Client: What surface of the target does this nanobody cover? The target is an anti-sigma factor antagonist from Candidatus Marinimicrobia.

Target sequence: MKYSHDQVGDTLIFRIEEHRLHTALSVEVKEKLDELLQNKEVKNLLFNLSMVKSIDSSGLSSLLFGRRLIADREGKCLIINPQPKVTSLMRIARLDTVFIIHDDEGSALKSL

Starting binder sequence: EVQLVESGGGLVQAGGSLRLSCVASGITNSDGLFAWYRQPPGNERDWVATILGDFTGYADSVKGRFTVSRDNAKNTLYLQMNSLEPEDTATYYCWDILNKIWGQGTLVTVSS

Backbone model:
Amino acid sequence: MKYSHDQVGDTLIFRIEEHRLHTALSVEVKEKLDELLQNKEVKNLLFNLSMVKSIDSSGLSSLLFGRRLIADREGKCLIINPQPKVTSLMRIARLDTVFIIHDDEGSALKSL
Amino acid sequence: EVQLVESGGGLVQAGGSLRLSCVASGITNSDGLFAWYRQPPGNERDWVATILGDFTGYADSVKGRFTVSRDNAKNTLYLQMNSLEPEDTATYYCWDILNKIWGQGTLVTVSS
């Protein structure tokens, strides 16, 4: 899986650098999030989806899995620059009530 | 055409309970992204609840009274409705969001 991550303070930035966030990739995402979020000092989670063109239910579940791992840490889970198709799906499913959507990582970090 | 079939609607007195079922077949048998919507008489369809794997989300108007769940072995989605009020009167639909498939609907009438 092509991805990158950074930590800024108590915020983990997870960048998915693939066009399709579907079943096979979703398994890898969950495994990597489980590994990275062993660090309990991470309170906030930023998913950068700017390269993701297509997402299915498994892909959405992987984002919710990450959110669940930090749920007891009193932080936020943010989605950065989702493409229109992904944004529309999240809004139709009302997942925009549990994820905060931002245009870029800078604005997202300032909002924390 | 119908791959989603709702049942369990009917007439119930205010304060009562009903459990709606939605049997899914064919197109998706996984932990897909499903929702319950309702259409009150003369109104548009309103979101009630979303389920995706272990995640559930609810409209403010039904929180604490309605519970969505699924039985993967039966490919069945449930909506448990408690403490029903006349304003809950509507045709209830299940929706497979990603496959864009609606059920036929089941009518719930709550009398005072």

Consultant: It covers a largely hydrophobic patch built from two helices and neighboring loops. One target helix supplies S57, L60 and L64, the other L89, I92 and A93, and the loops add D56, R94, L95 and V98. Numbering runs sequentially along each chain, without an antibody scheme. Every structure and every verdict on binding here is computed rather than measured.

In the binder's CDR2, L52 rests against target S57, L60 and L64, F55 meets L64, L95 and V98, and T50 hydrogen-bonds to the backbone of A93. In CDR3, L98 lies against target D56, S57 and L89. Each trial is compared with the best design so far, the parent sequence.

Client: What does G32P+L52F do in trial 1?

Consultant: It is predicted to destabilize the complex severely. No reliable pose emerges, so the new contacts are unknown. Phenylalanine may crowd target L60 and L64, or proline may distort CDR1 near target S57, but the two changes cannot be separated.

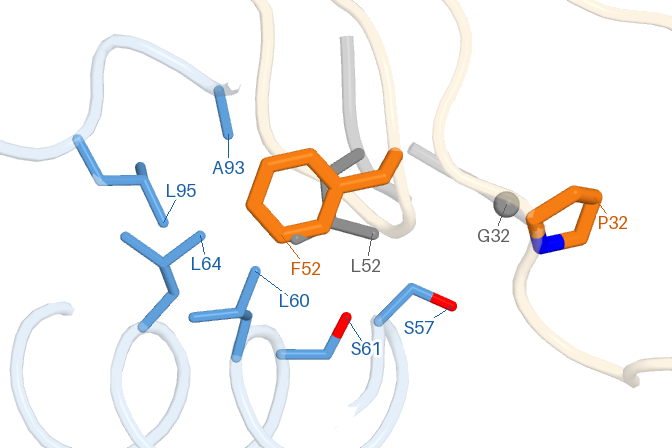
G32P+L52F is shown near target S57, L60 and L64, with old side chains gray, new ones orange and target residues blue. In every panel, a dashed line is a polar contact in that particular model; the text counts only contacts that most of the models share.

Client: And D31N+L52P in trial 2?

Consultant: The predicted effect is strongly negative, again without a trustworthy pose. Binder D31 only grazes target S57, whereas L52 is well packed. That makes proline, which restricts the backbone and lacks leucine's reach, the likelier cause, though this is an inference.

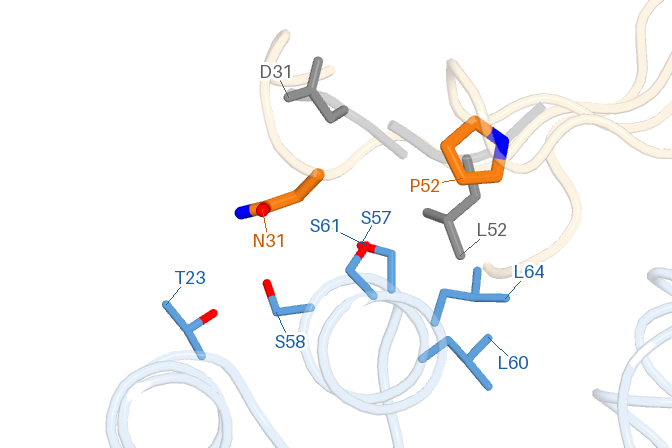
D31N+L52P is laid onto the earlier pose beside target S57, L60 and L64.

Client: Trial 3 is L98M. How does it fare?

Consultant: This change is predicted to stabilize the complex, and it enters the parent sequence. Methionine touches target D56, S57 and L89 just as leucine does, so the contacts alone don't explain the gain. Its flexible, unbranched chain may settle more comfortably there.

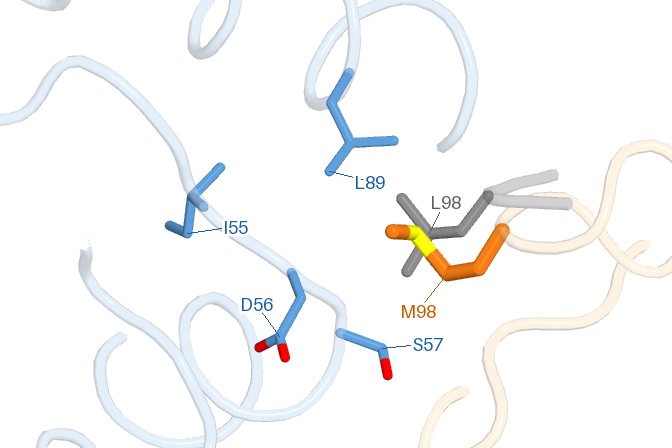
L98M is shown with target D56, S57 and L89.

Client: What about D31G+G53D in trial 4?

Consultant: The predicted effect is positive, and both changes carry forward. Binder position 31 keeps its hydrogen bond to target S57, which uses the backbone and needs no side chain. In CDR2, G53 has no lasting contact, while D53 hydrogen-bonds to target S61. That bond plausibly helps, although this trial does not isolate it.

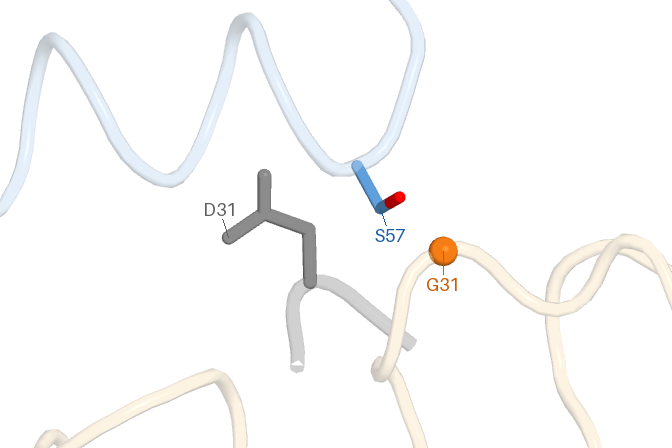
D31G is shown beside target S57, with the old binder laid onto the new pose.

Client: Trial 5 makes G31H+L33V, both in CDR1.

Consultant: Together they are predicted to destabilize the complex. H31 loses the backbone bond to target S57, and the shorter V33 only brushes target S57 and A93, where leucine packs. Binder T50 also trades its hydrogen bond to target A93 for simple packing. A new contact between binder I97 and target I92 apparently cannot compensate.

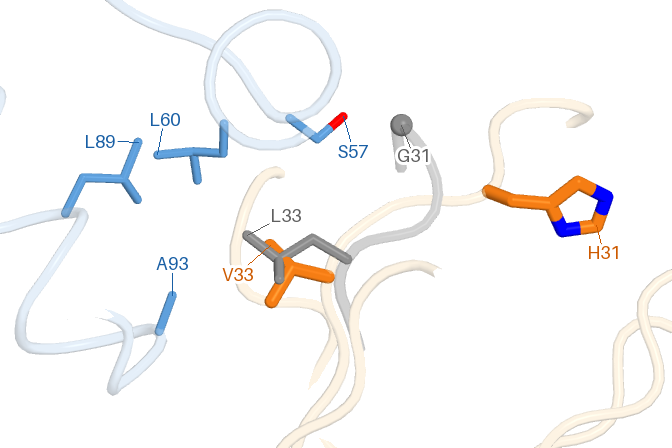
G31H+L33V is shown with target S57, L89 and A93.

Client: How does L52I+D53N do in trial 6?

Consultant: It has a large negative predicted effect. Isoleucine keeps target S61 and L64 but exchanges L60 for L95, and binder L33 leaves target A93. N53 still bonds to target S61. Branching closer to the backbone at 52, the lost charge at 53, or both could be responsible.

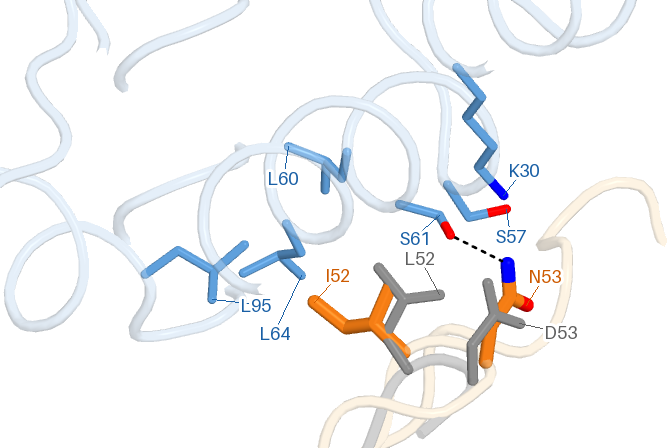
L52I+D53N is shown with target L60, S61, L64 and L95.

Client: What happens with G31A+F55L in trial 7?

Consultant: The pair is predicted to destabilize the complex greatly. A31 touches target S57 without the backbone bond. L55 holds target L64 and V98 but misses L95, and binder L52 slips off target S61. Either change could contribute.

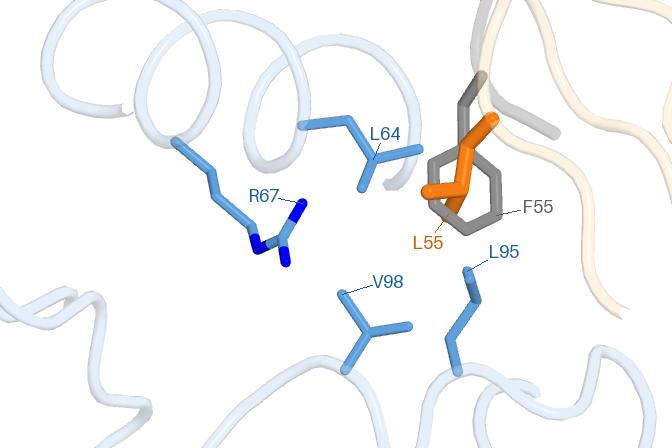
F55L is shown among target L64, L95 and V98.

Client: Trial 8 is D53Q alone.

Consultant: The predicted effect is negative. Glutamine still hydrogen-bonds to target S61, so merely having that bond does not explain the ranking. I infer that aspartate's shorter reach or negative charge suits this spot better.

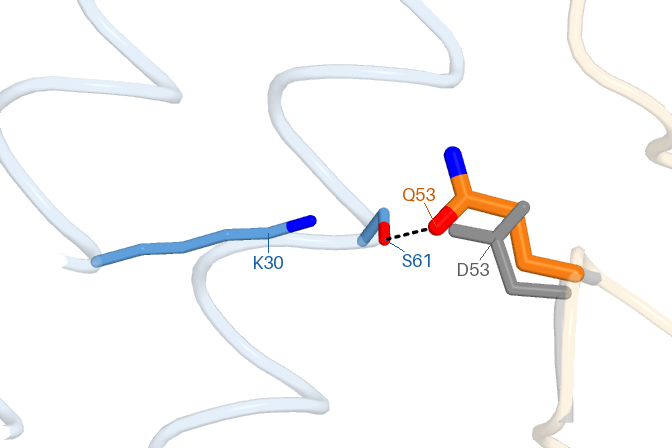
D53Q is shown near target K30 and S61.

Client: And F55L by itself, in trial 9?

Consultant: Alone, it is predicted to destabilize the complex sharply. Leucine reaches target L64, L95 and V98 here, but binder T50 loses its bond to target A93, and binder L52 its contact with target S61. The broad aromatic ring probably fills this hydrophobic patch in a way that keeps its neighbors seated.

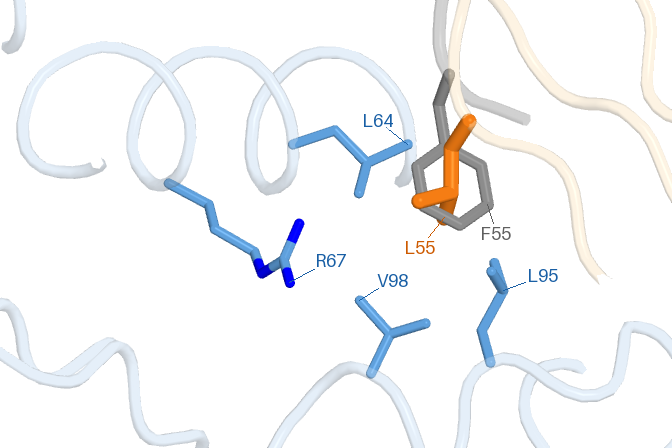
F55L is shown with target L64, R67, L95 and V98.

Client: Trial 10 reverses a charge with D54R. What follows?

Consultant: The predicted effect is about neutral, so the parent sequence stays. Binder D54 forms a salt bridge with target R68. Arginine still packs there but puts like charges together. The contacts don't explain this tolerance, though surrounding water may screen the charges.

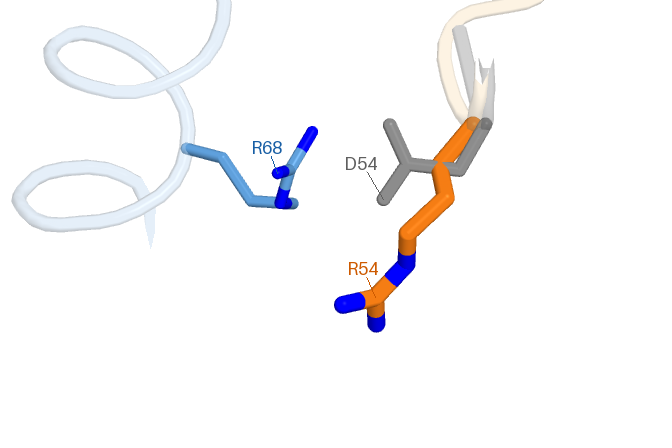
D54R is shown beside target R68.

Client: What does G31N+D53G do in trial 11?

Consultant: It is predicted to destabilize the complex. N31 preserves the backbone bond to target S57, while G53 gives up the bond to target S61. This fits a useful role for binder D53, although asparagine may carry its own cost.

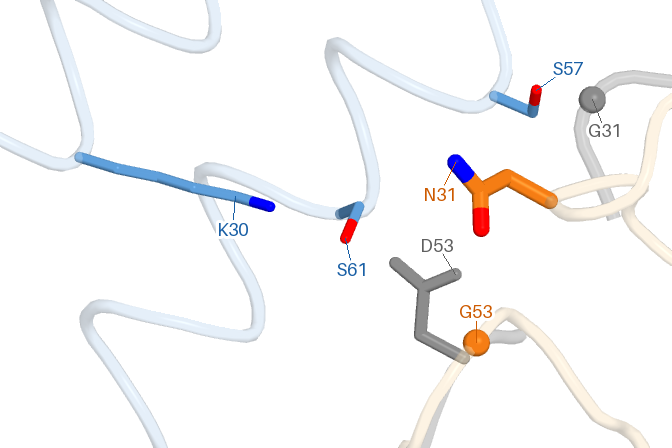
G31N+D53G is shown with target K30, S57 and S61.

Client: And D54Y in trial 12?

Consultant: Predicted stability is essentially unchanged, and the binder keeps D54. Tyrosine loses the salt bridge but lies against target F65 and R68. Taken with the arginine result, this suggests that the bridge is dispensable.

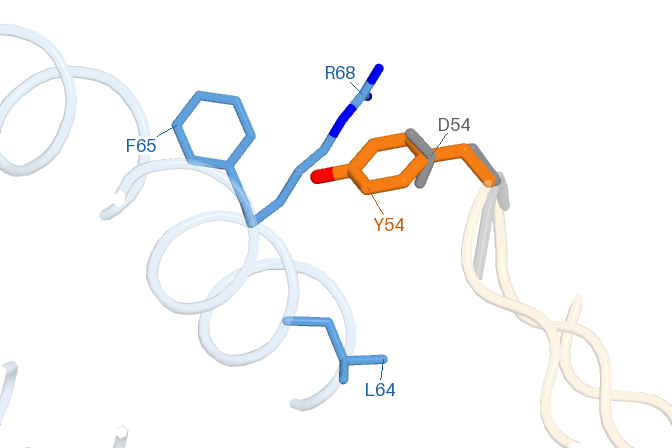
D54Y is shown near target L64, F65 and R68.

Client: Trial 13 combines S30G+L52G.

Consultant: The predicted effect is strongly negative. Without a side chain, binder position 52 abandons target L60, S61 and L64, and the pose shifts. G30 grazes target T23 and CDR1 gains bonds to target S57, but CDR2 loses its polar links to target A93, S61 and R68. Leucine seems to anchor that loop, though it is not changed alone.

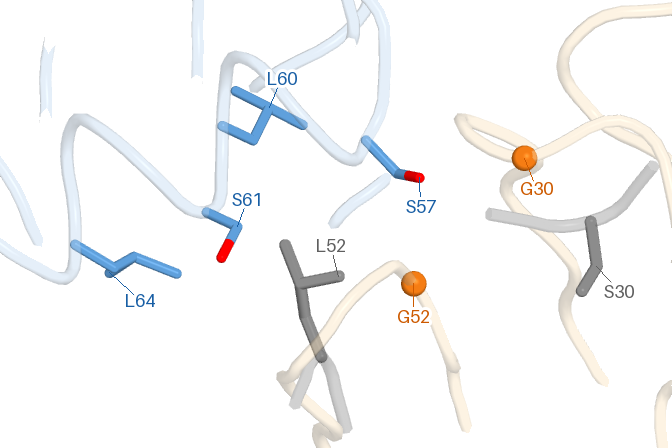
S30G+L52G is shown with target S57, L60, S61 and L64.

Client: How about N29T+G31P in trial 14?

Consultant: These changes are predicted to stabilize the complex, and both join the parent sequence. P31 keeps the backbone bond to target S57 and adds packing against S57 and S58, while binder S30 gains a backbone bond to target S58. Proline may hold CDR1 in a shape that suits the start of this helix. Binder position 29 has no steady contact before or after, but an indirect contribution remains possible.

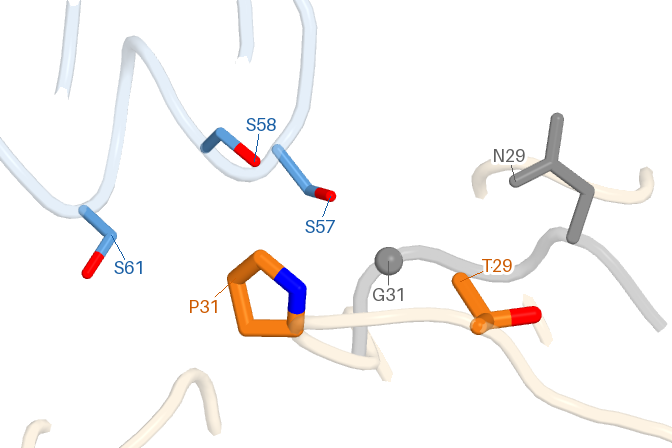
N29T+G31P is shown near target S57, S58 and S61.

Client: What comes of L52T+F55Y in trial 15?

Consultant: The complex is predicted to be greatly destabilized. Y55 retains target L64, L95 and V98, but the small, polar T52 loses target L60 and scarcely reaches S61 and L64. Binder D53 also loses its bond to target S61. A new salt bridge from binder D54 to target K30 seems a poor substitute, and tyrosine's hydroxyl may add a penalty.

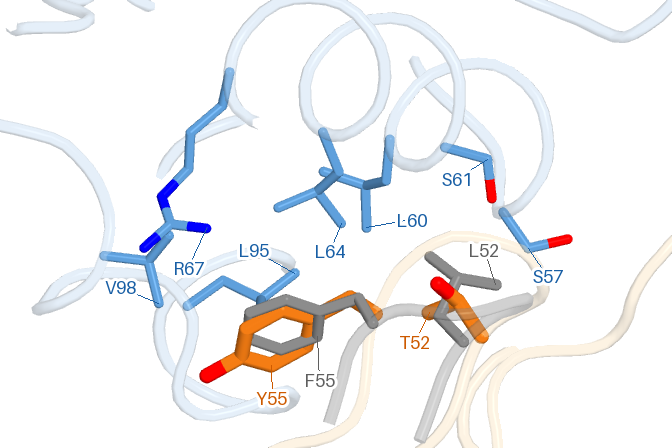
L52T+F55Y is shown with target L60, S61, L64, L95 and V98.

Client: Trial 16 is L33H.

Consultant: Its predicted effect is large and negative. Leucine rests on target A93, whereas histidine turns to hydrogen-bond with target S57. Binder S30 and P31 lose their backbone bonds to target S58 and S57. Although binder Y37 gains a bond to target I92, histidine appears to displace a more favorable CDR1 arrangement.

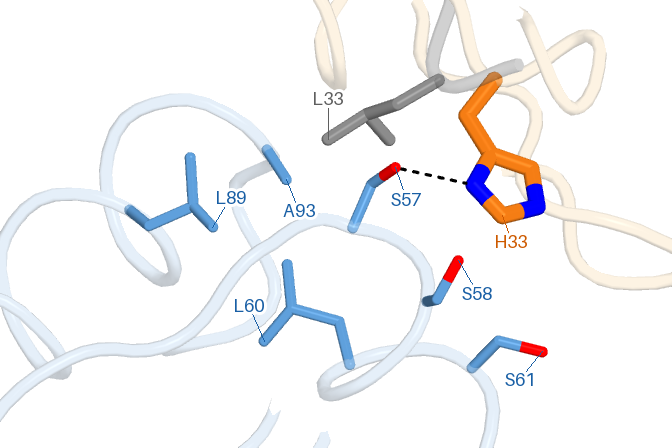
L33H is shown among target S57, S58, L89 and A93.

Client: What does F55I do in trial 17?

Consultant: It is predicted to destabilize the complex severely. Isoleucine keeps target L64 but loses L95 and V98. As with leucine, being hydrophobic seems insufficient without the ring's size and shape.

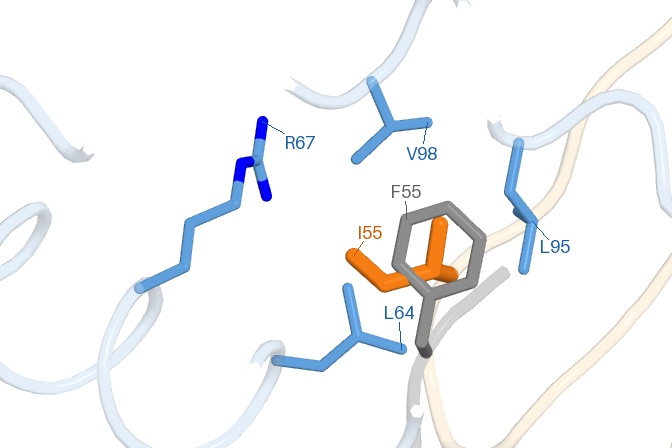
F55I is shown with target L64, L95 and V98.

Client: And P31H in trial 18?

Consultant: Here the predicted effect is negative. Histidine retains the backbone bond to target S57 but not proline's packing on S57 and S58. Binder S30 loses its bond to target S58, and binder M98 leaves target S57. This supports a contribution from proline itself.

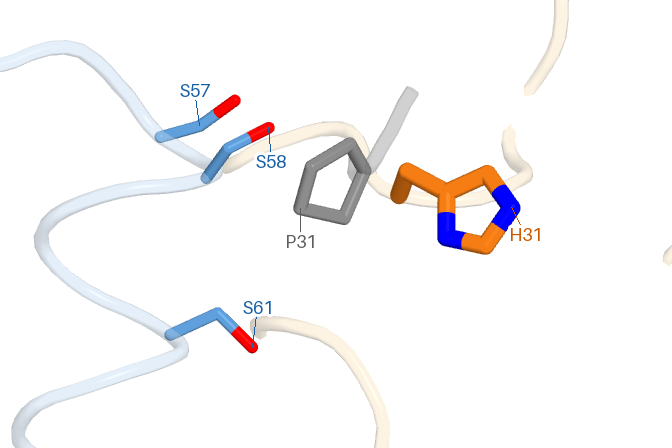
P31H is shown beside target S57, S58 and S61.

Client: How does T50P+D53N fare in trial 19?

Consultant: It is predicted to destabilize the complex strongly, and no dependable pose is available. Proline cannot donate the hydrogen bond that binder T50 makes to target A93 and may distort the backbone, while asparagine removes the charge near target S61. Their shares are unknown.

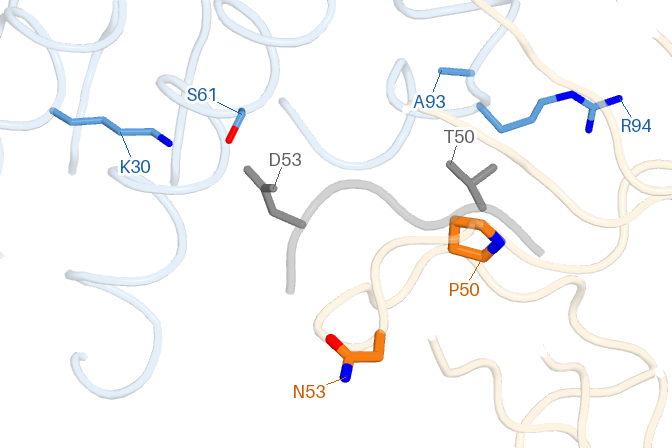
T50P+D53N is laid onto the earlier pose near target S61, A93 and R94.

Client: Which design is best overall?

Consultant: The one from trial 14, carrying N29T+D31P+G53D+L98M relative to the start. Its predicted complex is far more stable, and the interface is modelled with confidence.

Final binder sequence: EVQLVESGGGLVQAGGSLRLSCVASGITTSPGLFAWYRQPPGNERDWVATILDDFTGYADSVKGRFTVSRDNAKNTLYLQMNSLEPEDTATYYCWDIMNKIWGQGTLVTVSS

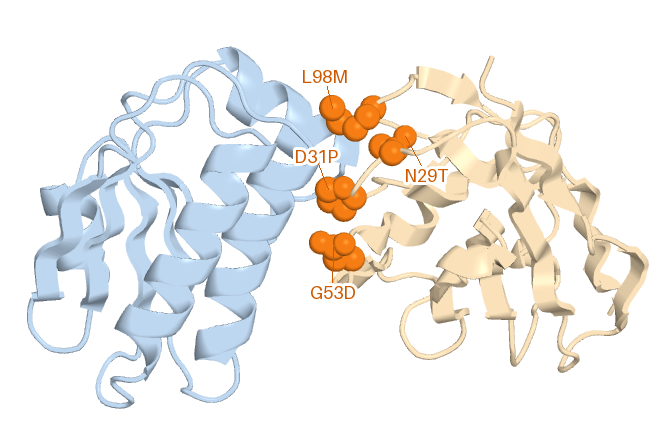
The whole final complex shows the target in pale blue and the binder in pale orange, with side chains that differ from the start as orange spheres.

Client: So what does this target want from a binder?

Consultant: The predictions favor a closely fitted hydrophobic center: binder L52 against target L60, S61 and L64, and aromatic F55 against target L64, L95 and V98. Binder L33 and I97 cover target A93, W95 meets target I92, W47 meets target R94, and flexible M98 lies on target D56, S57 and L89.

Around that center, they favor binder P31 beside target S57 and S58, a short acidic D53 bonding to target S61, and T50 bonding to the backbone of target A93. Binder position 54 tolerates aspartate, arginine or tyrosine.

They argue against aliphatic replacements at binder position 55, histidine at 31 or 33, and glutamine at 53. They also favor leaving binder L52 and T50 alone, with the caution that the evidence for both comes only from paired changes.